Researcher: This site on an aminopeptidase from a Gammaproteobacteria bacterium mixes aromatic and methionine side chains with many charged ones. A binder has to cover the oily parts without stripping water from charges it cannot pair. The starting point is a helical minibinder of 87 residues.

Target: MRPDKAKVVDEIWDQERIRSFLDKAPMGEEADPDYSVLLYAYRSMRPDDFRGFLDMFCKQGRNLNARSNTGLTLLQTIAHHRKAAEFRSIIEGALA

Starting binder: SGEDNNEIARKVVKEIERLGLDKSGYFRDFVKVIKAKLKRGEEVGFDTLIQVLQSALKKNGISKKKQKKVIAKFDKIYEKVFDKVMQ

Backbone model:
């Protein structure tokens, strides 16, 4: 336990900030912009914000099954993240 | 959570320092800004880390080609730490 850590204040995200992720330039070396934006959102957002993002993403006709350069969808990339259960549930619901 | 994000951010900074990358102008500037945000209790998520790094690269006159390479290196460092914390 590290009691010397500063208290973190969770930010409340407005819809404009969430929507801005749809326009994020590809980061790193990922060739598929849909995968890149999905990963960017996953790493940055709380599950509630990610749900809103994913709704917008899918309504634009973007590819939720986009693959990383190593051939993995986002769902596959995060499969081993124990703390990502709610994210996985959100993605699975959108694919159904 | 914000606690998970800030734990990841602290570990990423420590990894950058351990690798000696903070001896350069842009990673030094990046580390300084991120440490200040963490001290203030601000939530530092991945988008914040990228924005601060991009700003530091631009401030230091780094070419766009090299900026892409630095971002890719940072992405690999971040992924390693993120996977460990989220496991």
């Amino acid at each position: 336990m590290r009691p010397d850590k500063a208290k973190v204040v969770d930010e409340i995200w407005d819809q404009e900030r969430i929507r801005s992720f749809l326009d994020k330039a590809p980061m790193g070396e990922e060739a598929d912009p849909d995968y890149s934006v999905l990963l960017y959102a996953y790493r940055s957002m709380r599950p509630d914000d990610f749900r809103g993002f994913l709704d917008m993403f899918c309504k634009q006709g973007r590819n939720l099954n986009a693959r990383s350069n190593t051939g993995l969808t986002l769902l596959q990339t995060i499969a081993h993240h124990r703390k990502a259960a709610e994210f996985r549930s959100i993605i699975e619901g959108a694919l159904a | 959570s914000g606690e998970d994000n800030n734990e990841i951010a602290r570990k990423v900074v420590k990894e950058i320092e351990r690798l000696g990358l903070d001896k350069s102008g842009y990673f030094r500037d990046f580390v300084k800004v991120i440490k200040a945000k963490l001290k203030r209790g601000e939530e530092v998520g991945f988008d914040t880390l990228i924005q601060v790094l991009q700003s530091a690269l631009k401030k230091n006159g780094i070419s766009k080609k090299k900026q892409k390479k630095v971002i890719a290196k940072f992405d690999k460092i971040y992924e390693k730490v993120f996977d460990k914390v989220m496991q």

Modeller: All structures and binding outcomes here are computed, not measured. Each design is compared with the reference, the best binder so far, and only improvements are carried forward.

Researcher: In binder helix 4, A72 rests against target E29, and E79 grazes target R43. Is binding gained or reduced with A72→V and E79→Q?

Modeller: Neither; predicted binding is unchanged, so the reference stays. V72 also reaches target G28, Q79 hydrogen-bonds to target R43, and binder K76 pairs with target E29. The added contacts bring no evident net benefit.

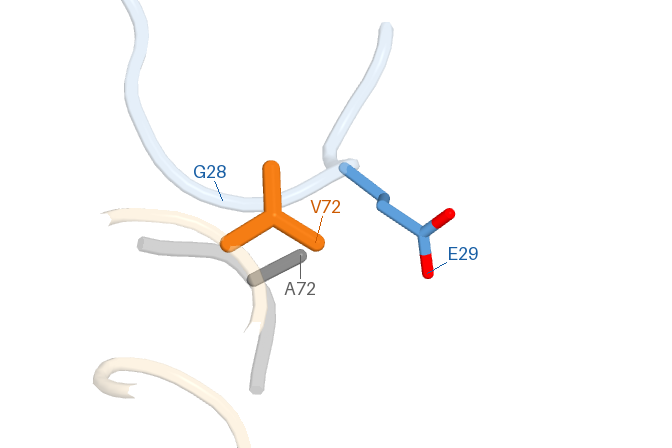
A72→V near target G28 and E29, with the old side chain gray, the new one orange and target residues blue. Throughout, dashed lines are the polar contacts of just the one model drawn; the text goes by what most predictions agree on, which may be fewer bonds.

Researcher: M86, late in helix 4, lies against target H81 and K83 and makes backbone hydrogen bonds with target R82 and K83. Is M86→R likely to reinforce the interaction?

Modeller: No, it is predicted to undermine it. R86 still touches target H81, but those backbone bonds disappear, as do hydrogen bonds from binder D83 and V85. A positive charge probably sits poorly beside target R82 and K83.

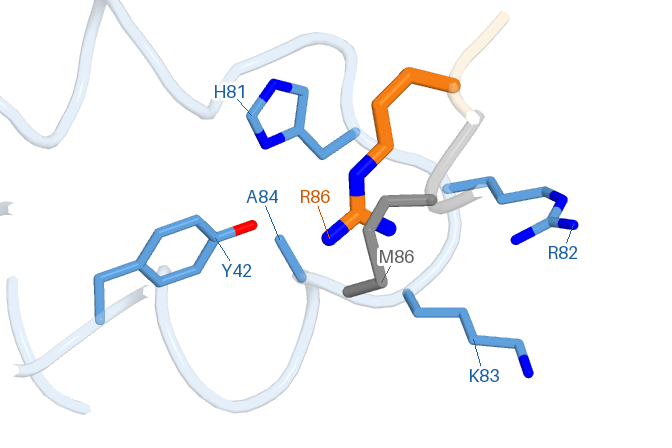
M86→R with target H81, R82 and K83.

Researcher: Does the opposite charge there, M86→D, weaken binding?

Modeller: No, modelled binding looks unaffected. D86 contacts target H81 and R82 and hydrogen-bonds to the latter's backbone. An acid may suit this basic loop enough to offset losing methionine's contacts.

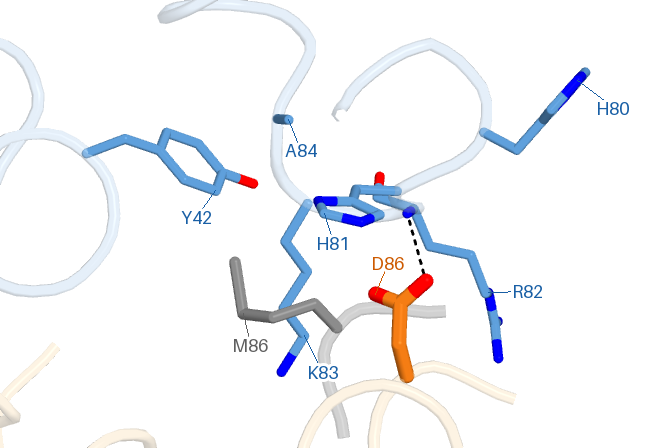
M86→D with target H81, R82 and K83.

Researcher: D47 in helix 3 forms a salt bridge with target R17 and touches target F21 and S44. D83 in helix 4 hydrogen-bonds to target H81. Is D47→K with D83→E worth synthesizing for tighter binding?

Modeller: No, it is predicted to bind worse. K47 meets target W13 but brings a like charge near target R17, while E83 keeps the hydrogen bond. Repulsion is plausible, though binder V85 and M86 also lose backbone bonds to target K83, and either edit could be responsible.

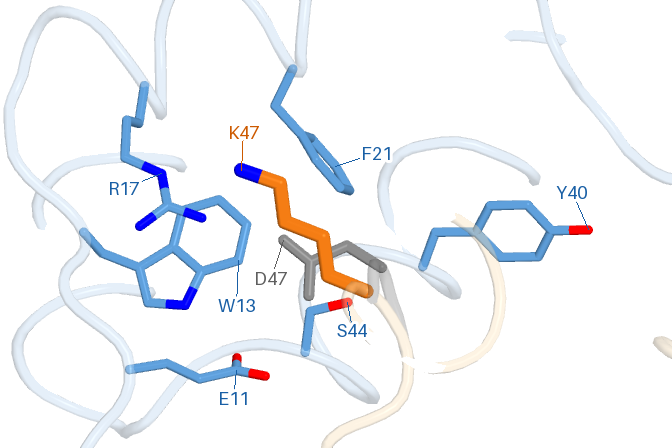
D47→K with target W13, R17, F21 and S44.

Researcher: Binder E79 only brushes target R43. Is binding gained or reduced with E79→K?

Modeller: Neither, in the prediction. Lysine stays just as peripheral, which may be why reversing the charge matters so little.

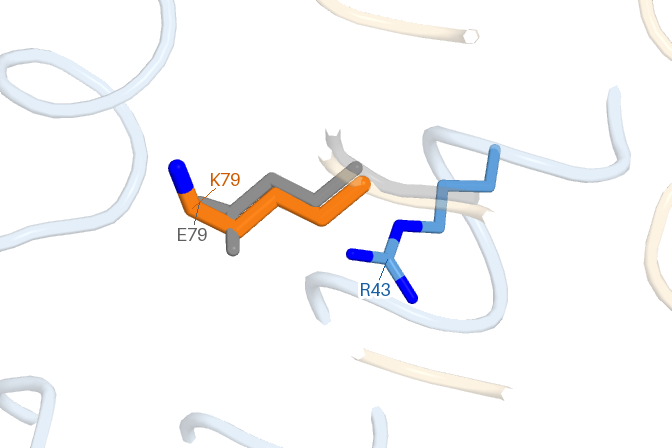
E79→K beside target R43.

Researcher: Binder loop residue G41 skims target K7, V8 and V9, and D75 in helix 4 forms a salt bridge with target R43. Are G41→L and D75→I likely to reinforce the interaction?

Modeller: No, the computed interaction is undermined. L41 remains marginal, while I75 trades the salt bridge for contact with target M27, which binder F46 stops touching. The lost charge pair is the likelier cause, although the edits are not separated.

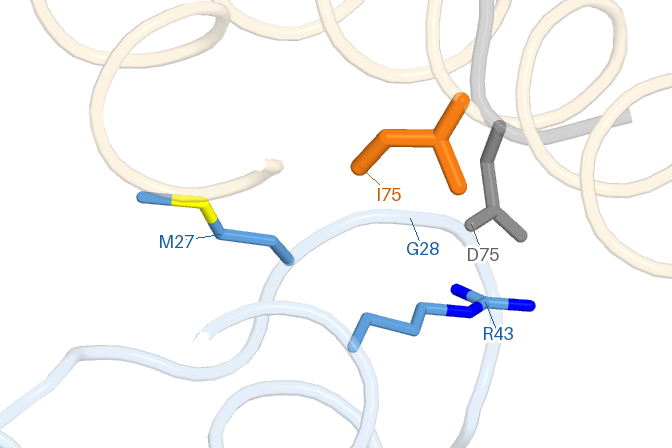
D75→I with target M27, G28 and R43.

Researcher: F82 in helix 4 sits against target Y42, R43 and H81. Does F82→S weaken binding?

Modeller: No, it strengthens predicted binding, and this design becomes the reference. S82 has no stable target contact. Elsewhere, binder D47 now engages target K24 and Y40, and binder E43 no longer crowds the like charge of target D10. Removing the ring may let the binder settle better, but similar D47 contacts appear in earlier designs without a gain, so the explanation is incomplete.

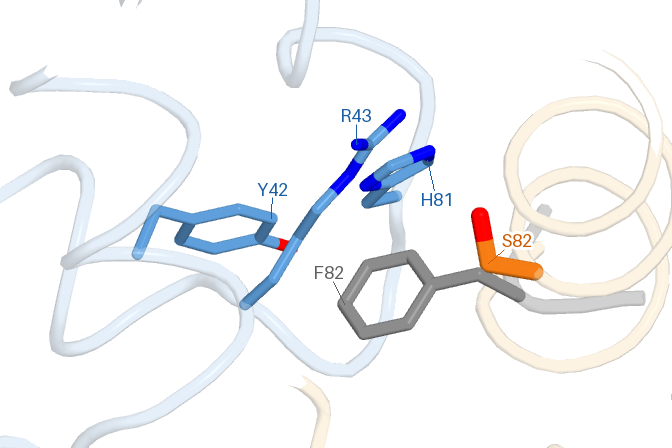
F82→S with target Y42, R43 and H81.

Researcher: D4 in helix 1 forms a salt bridge with target K83. Is D4→E worth making if I want tighter binding?

Modeller: Probably not; predicted binding looks unchanged. The longer acid rests against target K83 without the salt bridge, suggesting that this particular pairing is dispensable.

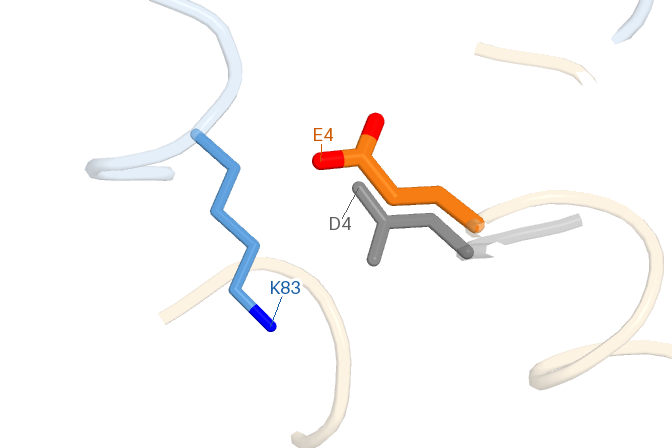
D4→E beside target K83.

Researcher: Binder E79 is still at the fringe of target R43. Is binding gained or reduced with E79→I?

Modeller: Neither; it is computed to stay level. Isoleucine hardly engages that arginine either, and a new hydrogen bond from binder D83 to target H80 brings no apparent advantage.

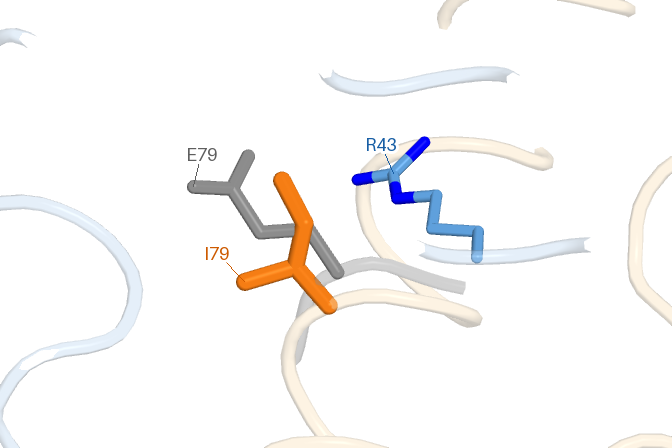
E79→I beside target R43.

Researcher: Is the interaction likely to be reinforced by D75→V alone, replacing the binder acid that pairs with target R43?

Modeller: No, it is expected to suffer. V75 scarcely reaches the arginine, and binder F46 again loses target M27. Both hydrophobic replacements occur in poorer designs, and this single edit supports the inference that the salt bridge matters.

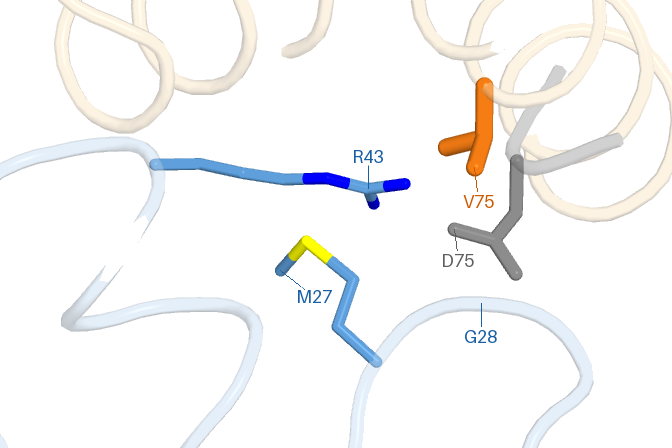
D75→V with target M27, G28 and R43.

Researcher: N5 in helix 1 grazes target R43, and binder D83 hydrogen-bonds to target H81. Does N5→D with D83→E weaken binding?

Modeller: Yes, in the prediction it does. D5 remains peripheral, and E83 bonds to target H80 and H81, but binder M86 loses its backbone bond to target K83. That loss occurs in both designs containing E83, so the longer side chain may disturb the helix end, though neither design isolates it.

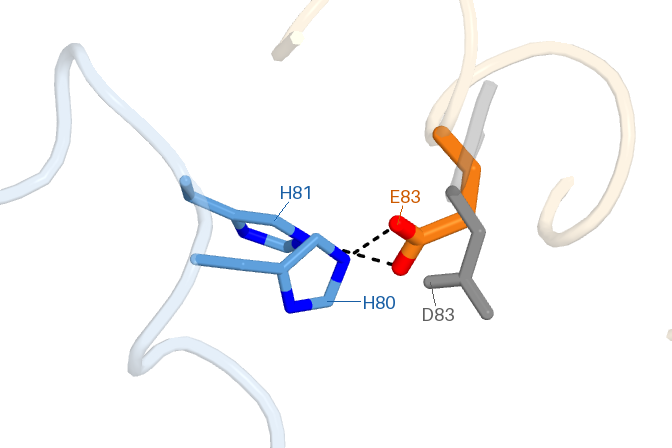
D83→E with target H80 and H81.

Researcher: Binder S1 has no lasting contact. Binder D47 now pairs with target K24, hydrogen-bonds to target Y40 and S44, and touches target F21. Is S1→Q with D47→I worth synthesizing for tighter binding?

Modeller: No, modelled binding is worse. Q1 gains backbone bonds with target Y42 and M45, while I47 lies against target W13 and F21 without aspartate's polar contacts. Losing those may outweigh the gains, consistent with the lysine design, but both include a second edit.

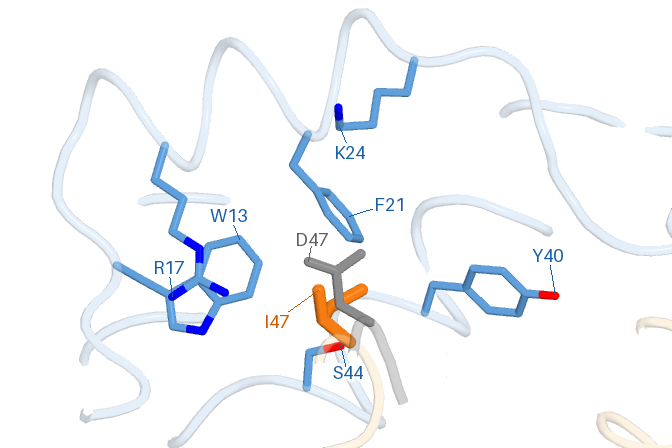
D47→I with target W13, F21, K24 and Y40.

Researcher: G2 in helix 1 has no persistent target contact in this reference. Is binding gained or reduced with G2→Y?

Modeller: Neither, as modelled. Tyrosine finds no steady partner either, so its ring presumably adds nothing to the interface.

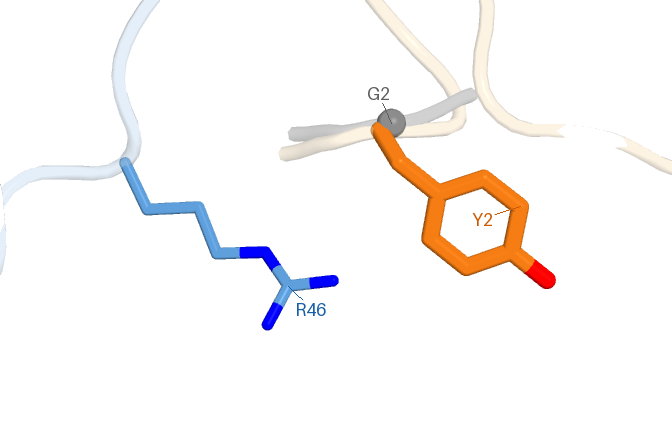
G2→Y with target R46.

Researcher: F46 in helix 3 nestles against target M27, Y40 and R43, and binder M86 still holds the target loop from H81 to K83. Are F46→W and M86→N likely to reinforce the interaction?

Modeller: No, predicted binding is far worse. W46 keeps those partners and adds a backbone bond to target R43. N86 loses target K83, and hydrogen bonds from binder D83 and V85 also go. A loosened helix end could explain it, but the bulkier tryptophan may contribute too.

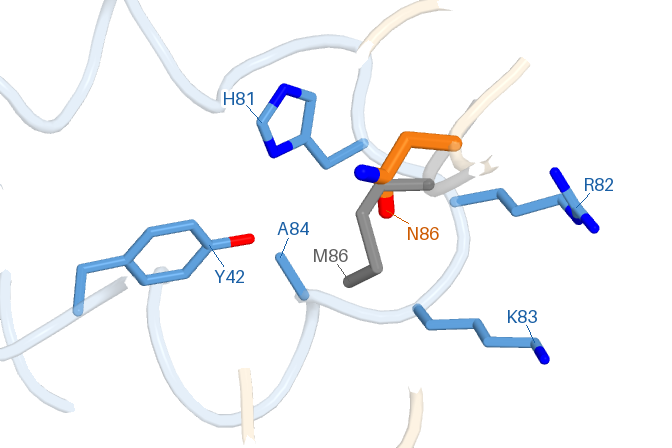
M86→N with target H81, R82 and K83.

Researcher: Binder N5 and E79 each make only glancing contact with target R43. Does N5→H with E79→Q weaken binding?

Modeller: No, it is predicted to strengthen it, and both edits enter the reference. H5 hydrogen-bonds to the backbone of target R43 and leans on target M45, while Q79 also hydrogen-bonds to that arginine. Engaging it from two helices may help. Q79 brings no gain alongside V72 in the earlier design, which hints at histidine or the combination without settling the credit.

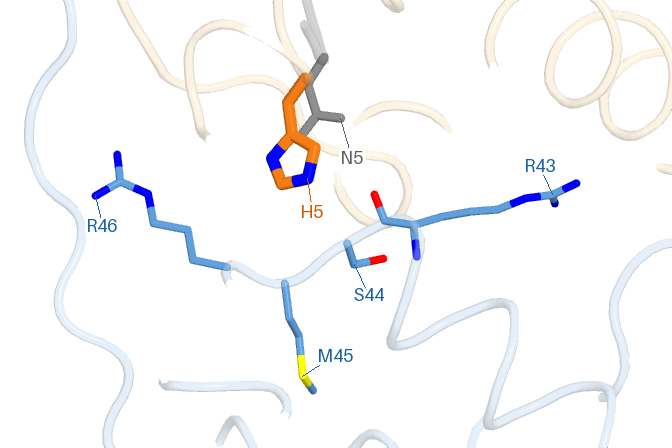
N5→H with target R43 and M45.

Researcher: Binder loop residue E43 now forms a salt bridge with target R46. Is E43→V worth making for tighter binding?

Modeller: Probably not; computed binding looks the same, so glutamate stays. V43 loses the bridge and merely brushes target D10. A loop charge pair may earn little once the cost of displacing water is paid.

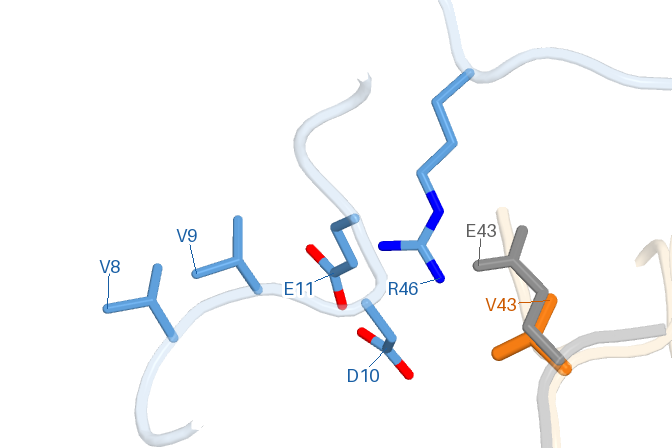
E43→V with target D10 and R46.

Researcher: Which design is best overall?

Modeller: The one carrying F82→S, N5→H and E79→Q. It is predicted to bind far better than the starting binder, with a confidently modelled interface.

Final binder: SGEDHNEIARKVVKEIERLGLDKSGYFRDFVKVIKAKLKRGEEVGFDTLIQVLQSALKKNGISKKKQKKVIAKFDKIYQKVSDKVMQ

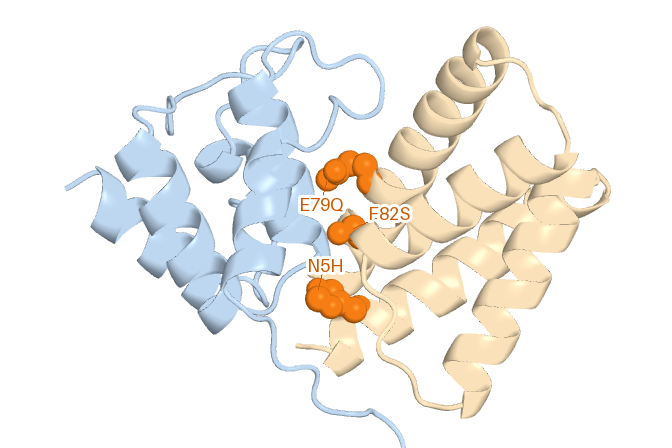
The final complex, with the target pale blue, the binder pale orange and side chains that differ from the start as orange spheres.

Researcher: What does this target want from a binder?

Modeller: The predictions favor surrounding target R43 with complementary binder groups: an acid at 75, hydrogen-bonding H5 and Q79, and the rings of F46 and Y78. Nearby, binder I50 covers target M27 and Y40, and aspartate at 47 suits target K24 and Y40. At the target's H81 to K83 loop, they favor keeping binder D83 and the backbone bonds of V85 and M86, although aspartate is tolerated at 86. At binder position 82, small serine is preferred to phenylalanine despite touching less.

They argue against hydrophobic replacements at binder 75 and arginine at 86. Less certainly, because the edits come paired, they disfavor lysine or isoleucine at 47, glutamate at 83, and W46 together with N86. Extra contacts alone are a poor guide to predicted binding here, particularly when they cost a central charge pair or the backbone bonds at the helix end.